The target is a winged helix-turn-helix domain-containing protein from Candidatus Borrarchaeum sp.

Target sequence: MAAVEEIDVSREFRPITVEKKIPPSARVVYDLLKKNGPLTAKDILRQCNLAPRTVRYALKKLLDGELIRRLPNLSDMRQNIYLLREVN

Starting antibody Fv, numbered sequentially along each chain: VH: EVQLLESGGGLVQPGGSLRLSCAASGFTFSDYNMSWVRQAPGKGLEWVSAIDGSGDSTYYADSVKGRFTISRDNSKNTLYLQMNSLRAEDTAVYYCAKLGQLDDYWGQGTLVTVSS VL: DIQMTQSPSSLSASVGDRVTITCRASQSIEILLNWYQQKPGKAPKLLIYAANNLQSGVPSRFSGSGSGTDFTLTISSLQPEDFATYYCQQFDPFGGITFGQGTKVEIK

Here is the predicted structure of the unmutated complex.
């Protein structure tokens, strides 16, 4: 193996860079999750000034872009949980 | 640099009151949810309370509900914990914390001793 | 509230040993579990976020695994600076914030 240790980026937790082209509403939601995630859609609505339709659109864009992930209800919970997608 | 500095700890008798403060700097304070976490001497960590960035939503551990009140003043970048009806089991180091998915930051803690 | 139970409460180990600490949640928390290290007189330090994501600057000898209710922190080769108390912490928005009782790792 080389004498210089290679950086193992597959084991480091890093946020995905938000330089991808995403709508402004998706950037707002992404930044909120970066600061205060994990959050439910209800929490996102409470903590930003976006209409419910706009939040759904933003979340879809972030999920499609693989910038965030959605976890299912835990036990009989009523909402999904959203958080930044970890870099592998 | 993110900095969190707790103050207001001290010795108080059972049934007494104290107000803890946490001065925040190095980030946009009003954007972040904040927490208080305590640790009794020789014991583990116990989450106490949290407040969202705006101050509109507050959360409390069952052990402190009705006795403790978390608040914030975003114009002063300061988090507060009003502690009333103190008991011996409230004796602990109290940490101000910015807990998050990617980063967390903790103050150095302030000691509260509840003793006769 | 969700209860977090760590095992063991304490252990003695030598430098170079493989150390395994477990944490069990009273109900499923998916992957919403963190691991912290705390040295005497210091604030806790986040090691692992969301079950298995190593924080920046944390040595690769630390790893986490598990999902649902059963989680494990592993130190592959214990170093002198790893003697500390380790806490698991759930951060499920529905379950509140709860820490395990801690596992003290001591020199043998």
């Amino acid at each position: 193996m080389a004498a210089v240790e290679e950086i193992d980026v597959s084991r480091e937790f890093r946020p995905i860079t938000v330089e991808k082209k995403i709508p402004p509403s998706a950037r707002v939601v992404y930044d909120l999750l970066k600061k205060n995630g994990p959050l439910t859609a209800k929490d996102i609505l409470r903590q930003c000034n976006l209409a419910p339709r706009t939040v759904r659109y933003a979340l879809k864009k972030l999920l499609d872009g693989e910038l965030i992930r959605r976890l299912p209800n835990l036990s009989d919970m009523r909402q999904n949980i959203y958080l930044l997608r970890e870099v592998n | 640099e993110v900095q969190l500095l707790e103050s207001g700890g001290g010795l108080v008798q059972p049934g007494g009151s104290l107000r803890l403060s946490c001065a925040a700097s190095g980030f946009t304070f009003s954007d972040y949810n904040m927490s208080w976490v305590r640790q009794a001497p020789g014991k583990g960590l116990e989450w106490v309370s949290a407040i969202d960035g705006s101050g509109d939503s507050t959360y409390y551990a069952d052990s402190v509900k009705g006795r403790f009140t978390i608040s914030r003043d975003n114009s002063k970048n300061t988090l507060y914990l009003q502690m009333n009806s103190l008991r011996a089991e409230d004796t602990a180091v109290y940490y101000c914390a910015k807990l998050g998915q990617l980063d967390d930051y903790w103050g150095q803690g302030t000691l509260v001793t509840v003793s006769s | 509230d969700i209860q977090m139970t760590q095992s063991p409460s304490s252990l003695s180990a030598s430098v170079g040993d493989r150390v395994t600490i477990t944490c069990r949640a009273s109900q499923s928390i998916e992957i919403l579990l963190n691991w912290y290290q705390q040295k005497p007189g210091k604030a806790p330090k986040l090691l692992i976020y969301a079950a298995n994501n190593l924080q920046s600057g944390v040595p690769s000898r630390f790893s986490g695994s598990g999902s649902g209710t059963d989680f494990t922190l592993t130190i592959s080769s214990l170093q002198p600076e790893d003697f500390a108390t380790y806490y698991c912490q759930q951060f499920d928005p529905f379950g509140g914030i709860t820490f395990g009782q801690g596992t003290k790792v001591e020199i043998k």

Every structure and effect on binding described here is a computational prediction, not a measurement.

## Mutant 1: light-chain D92Q

The light-chain D92Q mutant shows better predicted binding than the starting design. Asp92 only grazes target Leu74 and Ile81, and Gln92 only grazes Pro38 and Ile81. The pose shifts, however, bringing light-chain Ile31 against target Arg69 and light-chain Pro93 against target Thr40. A neutral amide may suit this largely nonpolar patch better than a carboxylate. The mutant becomes the template, the best design so far and the base for further substitutions.

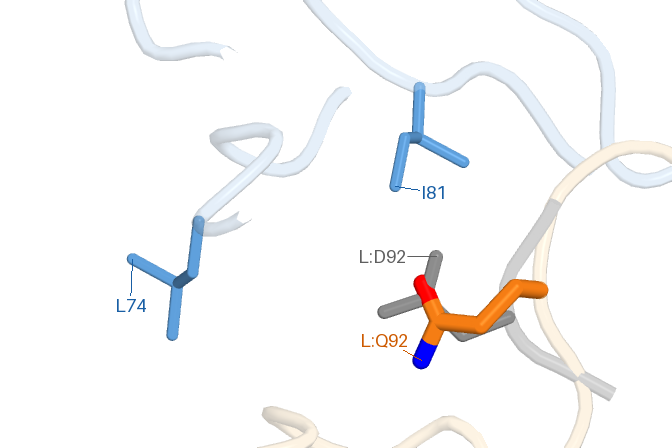
Light-chain D92Q, with the old side chain in gray, the new one in orange, and target Leu74 and Ile81 in blue. Each close-up shows one of several predicted models, with close polar atoms joined by dashes; only those that persist from model to model count as bonds in the text.

## Mutant 2: heavy-chain L102A, light-chain F94Y

Following heavy-chain L102A and light-chain F94Y, the antibody is predicted to bind about as strongly as before. Leu102 rests on target Leu84, whereas Ala102 meets target Lys34. Phe94 skims target Pro38, while Tyr94 packs against and hydrogen-bonds to target Thr40. Light-chain Leu32 and Tyr49 also pick up target Pro38 and Val87, respectively. Gains and losses may cancel, and neither substitution is kept.

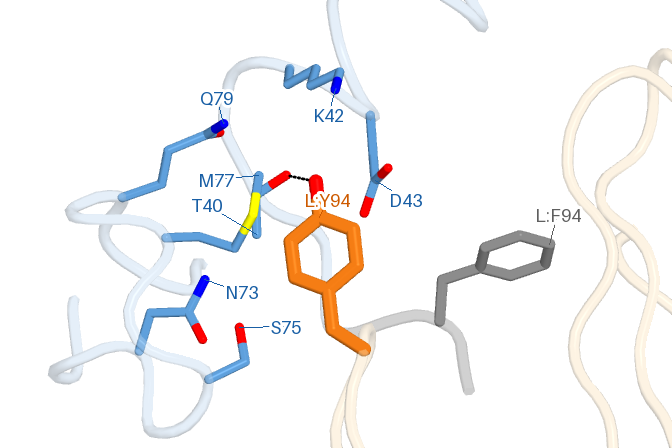
Light-chain F94Y near target Thr40, Lys42 and Asp43, with the old binder laid onto the new pose.

## Mutant 3: heavy-chain Y32E and S57E

After heavy-chain Y32E and S57E, the modelled binder holds the target far more loosely than the template does. In the template, Tyr32 lies against target Lys35 and Ser57 hydrogen-bonds to target Arg46. Glutamates look like natural partners for these basic residues, yet the mutant has no reliable pose. Opposite charge alone seems insufficient, though neither substitution can be blamed individually. Both are dropped.

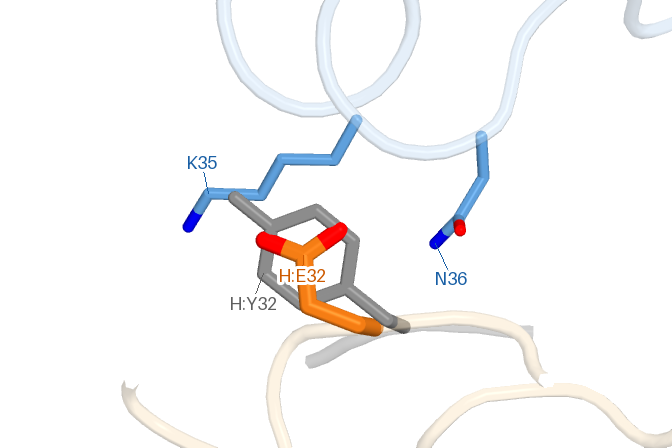
Heavy-chain Y32E beside target Lys35 and Asn36, with the mutant laid onto the template's pose.

## Mutant 4: heavy-chain N33Y, light-chain Q92Y

It would seem that heavy-chain N33Y with light-chain Q92Y leaves predicted affinity far lower. Asn33 fits against target Asn36 and shares a backbone hydrogen bond with it, while Gln92 lightly touches target Pro38 and Ile81. The tyrosines may be too bulky at one or both sites, but there is no dependable pose in which to check. The template stands.

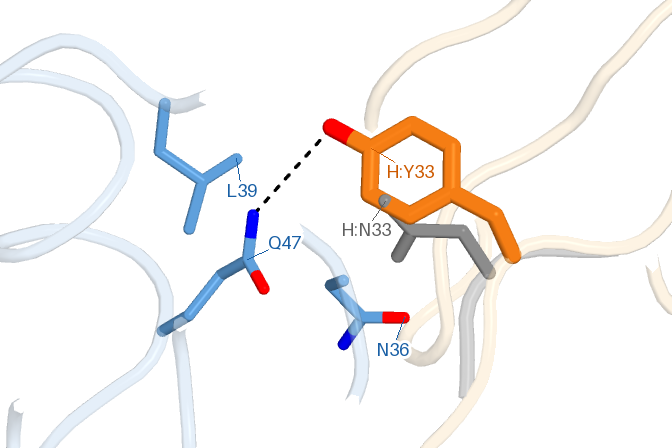
Heavy-chain N33Y with target Asn36, Leu39 and Gln47.

## Mutant 5: heavy-chain D31R

The heavy-chain D31R mutant shows much poorer computed binding. Asp31 packs against target Lys35, forms a salt bridge with it and makes a backbone hydrogen bond to target Asn36. With arginine, the antibody cannot be placed with confidence. The likely cause is that an attractive charge pair gives way to two neighboring positive charges. Asp31 stays.

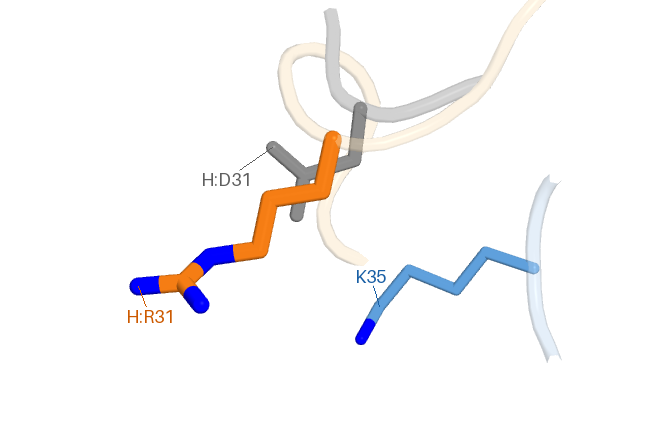
Heavy-chain D31R beside target Lys35.

## Mutant 6: heavy-chain N33G and S57G

Following heavy-chain N33G and S57G, the antibody is expected to bind far more weakly. Glycine removes the side chains that meet target Asn36 and Arg46, respectively, and no trustworthy pose emerges. Lost contacts or more flexible loops could be responsible, and the two substitutions cannot be separated. Neither is carried forward.

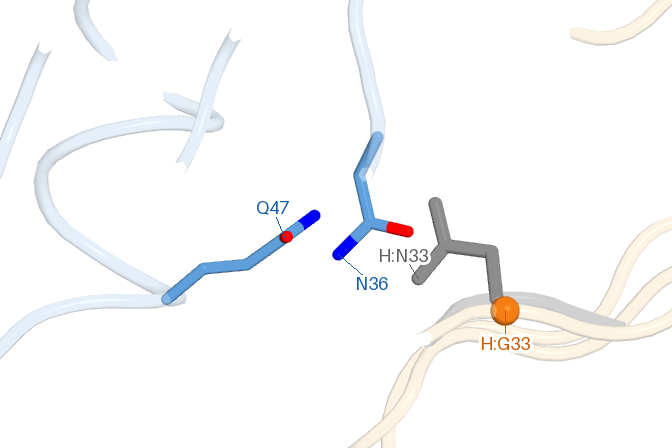
Heavy-chain N33G near target Asn36 and Gln47, with the mutant laid onto the template's pose.

## Mutant 7: heavy-chain D31F, light-chain P93L

After heavy-chain D31F and light-chain P93L, the binder is predicted to hold on more loosely than the template. Phenylalanine cannot reproduce the salt bridge to target Lys35, and leucine replaces a compact proline nestled against target Pro38, Leu39, Thr40 and Ile81. Either could be costly, but the pose is too uncertain to show new contacts. The template is unchanged.

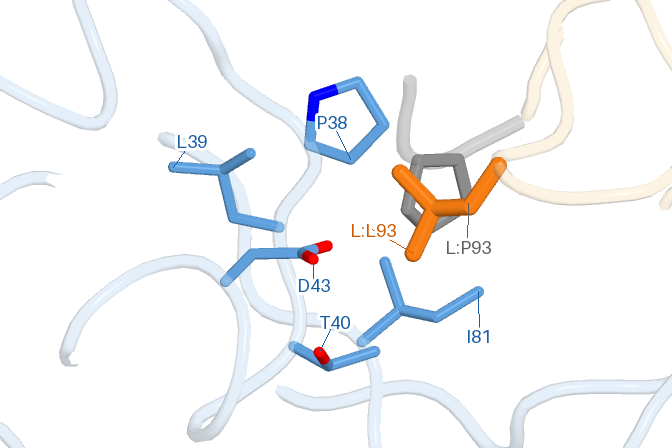
Light-chain P93L with target Pro38, Leu39, Thr40, Asp43 and Ile81.

## Mutant 8: heavy-chain Y32Q and S57Y

Heavy-chain Y32Q and S57Y together appear to leave computed affinity lower. The antibody adopts a different pose. Where Tyr32 leans on target Lys35, Gln32 merely brushes target Ser75. Tyr57 gives up the serine's hydrogen bond to target Arg46 and finds no consistent partner. One or both original residues may help orient the antibody, and both stay.

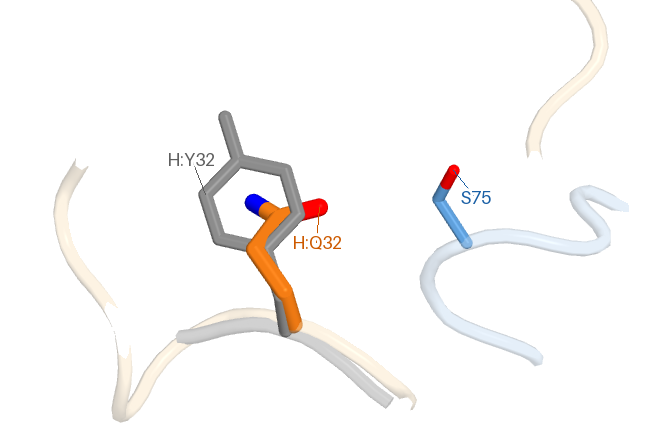
Heavy-chain Y32Q near target Ser75, with the old binder laid onto the new pose.

## Mutant 9: heavy-chain S57F, light-chain N53I

The mutant carrying heavy-chain S57F and light-chain N53I shows better predicted binding. The pose shifts, and Phe57 packs against target Arg46 in place of the serine's hydrogen bond. Ile53 lies against target Glu86, as Asn53 does in the template. An aromatic ring can pair well with arginine's flat, charged group, and isoleucine may cover the carbon stem of glutamate, so either could contribute. Both substitutions enter the template.

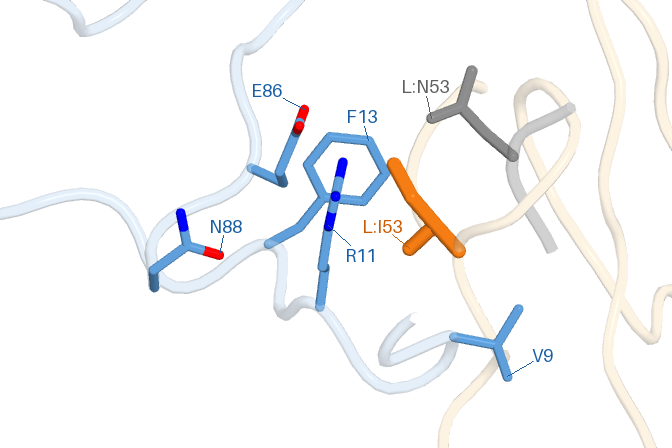
Light-chain N53I with nearby target residues, including Arg11, Phe13 and Glu86.

## Mutant 10: heavy-chain Q101R, light-chain L32I

Following heavy-chain Q101R and light-chain L32I, the modelled antibody binds far more weakly. Arg101 keeps the glutamine's packing with target Leu84 and its hydrogen bond to that residue's backbone, but loses target Leu83. Neighboring heavy-chain Leu102 also comes off Leu84. Ile32 retains the leucine's contacts with target Leu71 and Ile81. The visible losses point toward disturbed heavy-chain packing, although L32I may also contribute. Both substitutions are discarded.

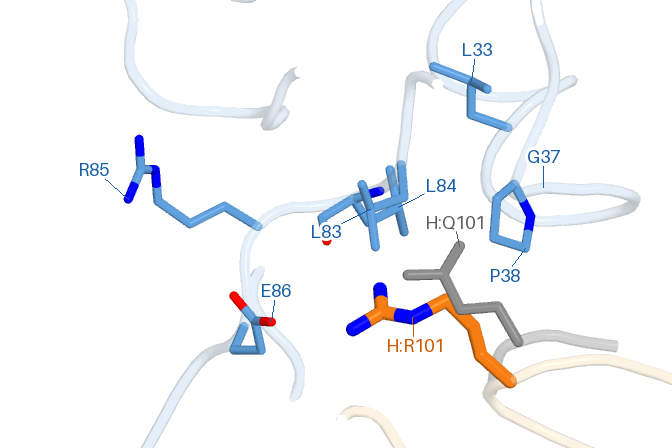
Heavy-chain Q101R among target residues including Gly37, Pro38, Leu83 and Leu84.

## Mutant 11: heavy-chain S30A

After heavy-chain S30A, the binder is expected to hold on about as tightly as the template. Neither serine nor alanine makes a lasting target contact, so the hydroxyl appears to matter little. The template keeps Ser30.

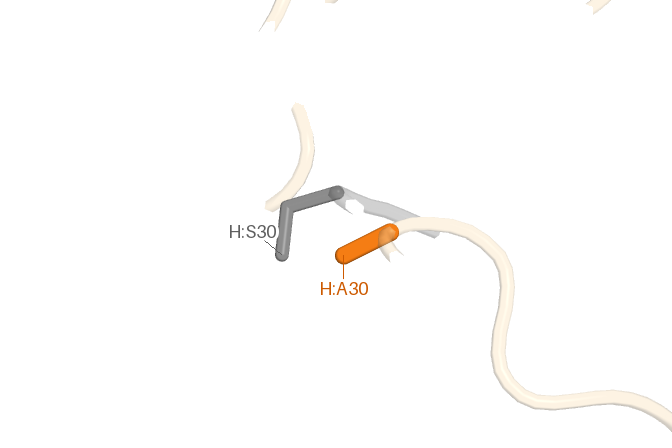
Heavy-chain S30A, with no target residue close enough to be drawn.

## Mutant 12: heavy-chain D31W

It would seem that heavy-chain D31W leaves predicted affinity lower. Trp31 preserves both the packing against target Lys35 and the backbone hydrogen bond to target Asn36, but the salt bridge is gone. This suggests that the charge of Asp31 supplies something a large aromatic surface does not replace. The substitution is not kept.

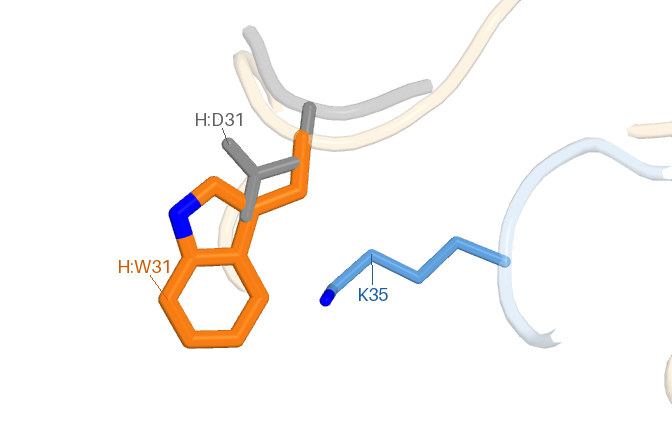
Heavy-chain D31W beside target Lys35.

## Mutant 13: light-chain L54N

The light-chain L54N mutant shows essentially unchanged computed binding. Leu54 has no stable target contact, whereas Asn54 forms a backbone-to-backbone hydrogen bond with target Arg11. The new bond brings no clear benefit, perhaps because it only replaces bonds to water. The template stays as it is.

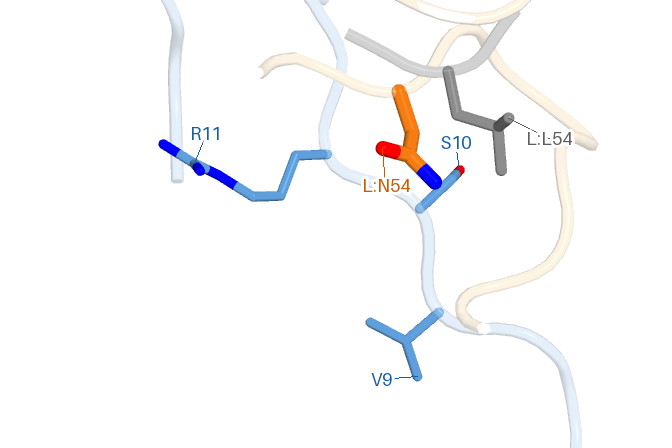
Light-chain L54N with target Val9, Ser10 and Arg11.

## Mutant 14: heavy-chain D31E and Q101I

Following heavy-chain D31E and Q101I, the antibody is predicted to bind much more weakly. Glu31 keeps the aspartate's contacts, including the salt bridge to target Lys35. Ile101 meets target Val87, giving up the packing against Leu83 and Leu84 and the hydrogen bond to the Leu84 backbone. Heavy-chain Leu102 again loses target Leu84. Q101I is thus the likelier cause, though it is not tested alone. Neither substitution is retained.

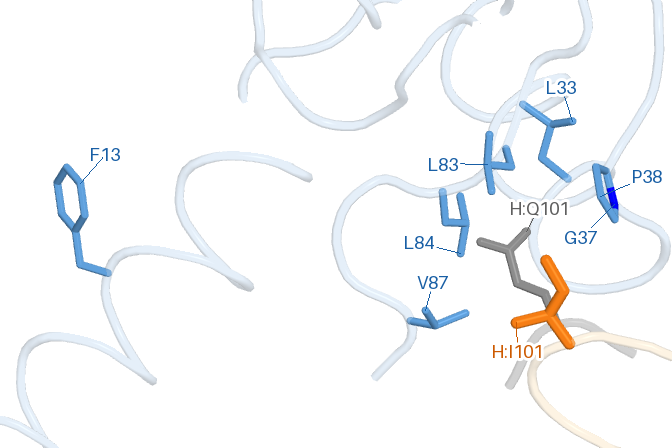
Heavy-chain Q101I among target residues including Leu83, Leu84 and Val87.

## Mutant 15: heavy-chain N33T, light-chain E30M

After heavy-chain N33T and light-chain E30M, the modelled binder holds on far more loosely than the template. Asn33 engages target Asn36 and Glu30 rests against target Pro72, but the mutant yields no credible pose for comparison. Branched threonine may fit poorly in place of asparagine, although the methionine could also be responsible. The template stands.

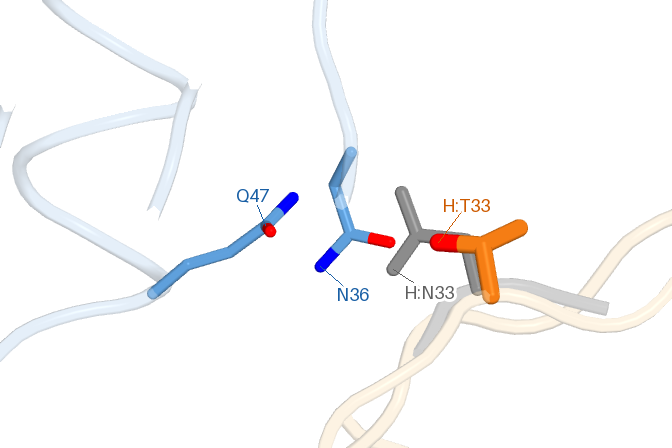
Heavy-chain N33T near target Asn36 and Gln47, with the mutant laid onto the template's pose.

## Mutant 16: light-chain S28G and P93G

Light-chain S28G and P93G together appear to leave predicted affinity higher. Residue 28 just brushes target Leu74 either way. Gly93 gives up the proline's packing against target Pro38, Leu39, Thr40 and Ile81, keeping only a glancing touch on Pro38. As the pose shifts, however, heavy-chain Tyr59 gains a hydrogen bond to target Asp43, and light-chain Leu32 and Gln92 settle against target Pro38 and Ile81, respectively. More pliable loops may let both chains seat better. Both substitutions enter the template, with their separate contributions unknown.

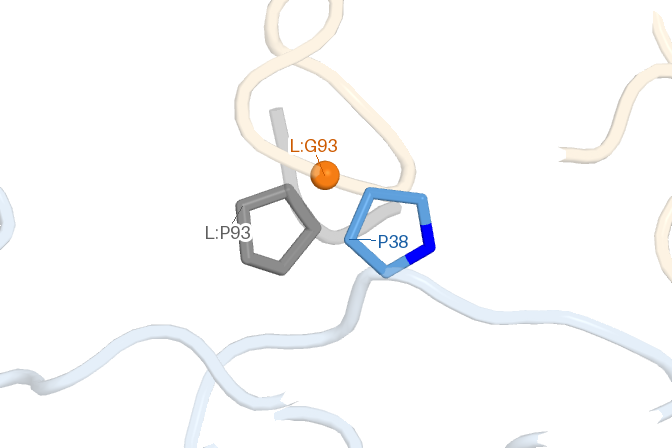
Light-chain P93G beside target Pro38, with the old binder laid onto the new pose.

## Mutant 17: light-chain F91I and F94L

The mutant with light-chain F91I and F94L shows about the same predicted binding as the template. Ile91 covers target Pro38 as Phe91 does, while Leu94 exchanges the phenylalanine's packing against target Asp43 for a backbone hydrogen bond to it. Aliphatic side chains seem adequate at these positions, but offer no advantage and are not adopted.

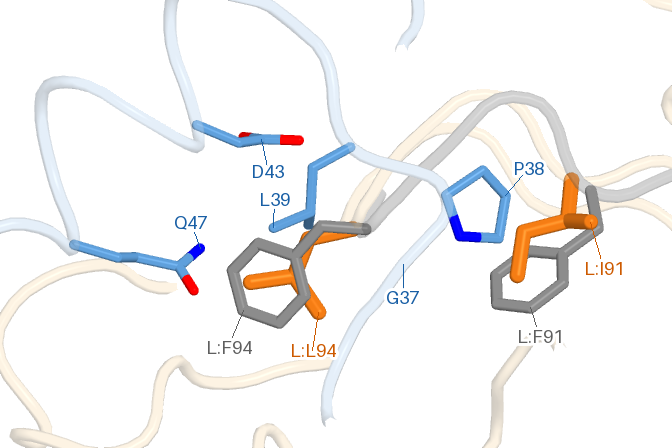
Light-chain F91I and F94L with target residues including Pro38, Asp43 and Gln47.

## The final design

The best design is mutant 16, which carries heavy-chain S57F and light-chain S28G, N53I, D92Q and P93G. It is predicted to bind far better than the starting antibody, and its interface is modelled with confidence.

Final sequence: VH: EVQLLESGGGLVQPGGSLRLSCAASGFTFSDYNMSWVRQAPGKGLEWVSAIDGSGDFTYYADSVKGRFTISRDNSKNTLYLQMNSLRAEDTAVYYCAKLGQLDDYWGQGTLVTVSS VL: DIQMTQSPSSLSASVGDRVTITCRASQGIEILLNWYQQKPGKAPKLLIYAANILQSGVPSRFSGSGSGTDFTLTISSLQPEDFATYYCQQFQGFGGITFGQGTKVEIK

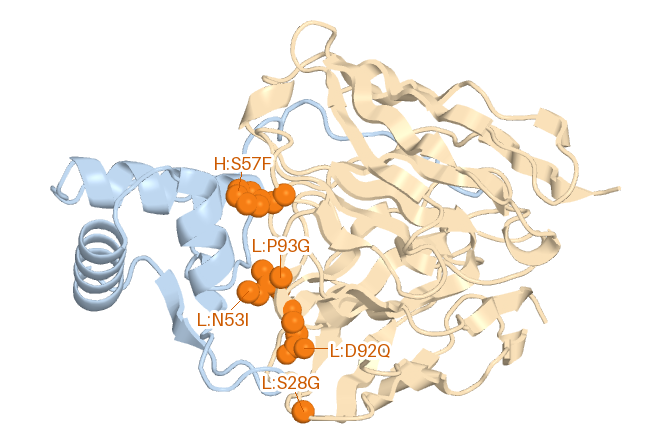
The whole final complex, with the target in pale blue, the binder in pale orange and the side chains that differ from the start as orange spheres.

## What this target wants from a binder

At target Lys35 and Asn36, the predictions favor the original heavy-chain trio: acidic Asp31 for the salt bridge, aromatic Tyr32 for packing, and the small amide Asn33, which in the final design also hydrogen-bonds to target Gln47. The case is firmest for Asp31, the only one of the three substituted alone.

Around target Asp43 and Arg46, they favor heavy-chain aromatics, with Phe57 against the arginine and Tyr59 hydrogen-bonding to both. Target Leu83 and Leu84 are covered by heavy-chain Gln101 and Leu102, and Gln101 ends up bonded backbone to backbone with target Gly37. A neutral, unbranched polar side chain seems to suit position 101, while 102 tolerates alanine in one paired mutant.

The nonpolar patch of target Pro38, Leu71 and Ile81 appears to prefer hydrophobic light-chain residues at 31, 32 and 91, and neutral glutamine over aspartate at 92. Light-chain glycines at 28 and 93 are favored as a pair, and light-chain Ile53, against target Glu86, is favored together with heavy-chain Phe57. Light-chain 91 and 94 need not be aromatic.

The predictions argue against a positive charge or an aromatic ring at heavy-chain 31. On the evidence of paired substitutions only, they also discourage replacing heavy-chain Tyr32, Asn33 or Gln101, and adding acidic residues merely because a target lysine or arginine is nearby.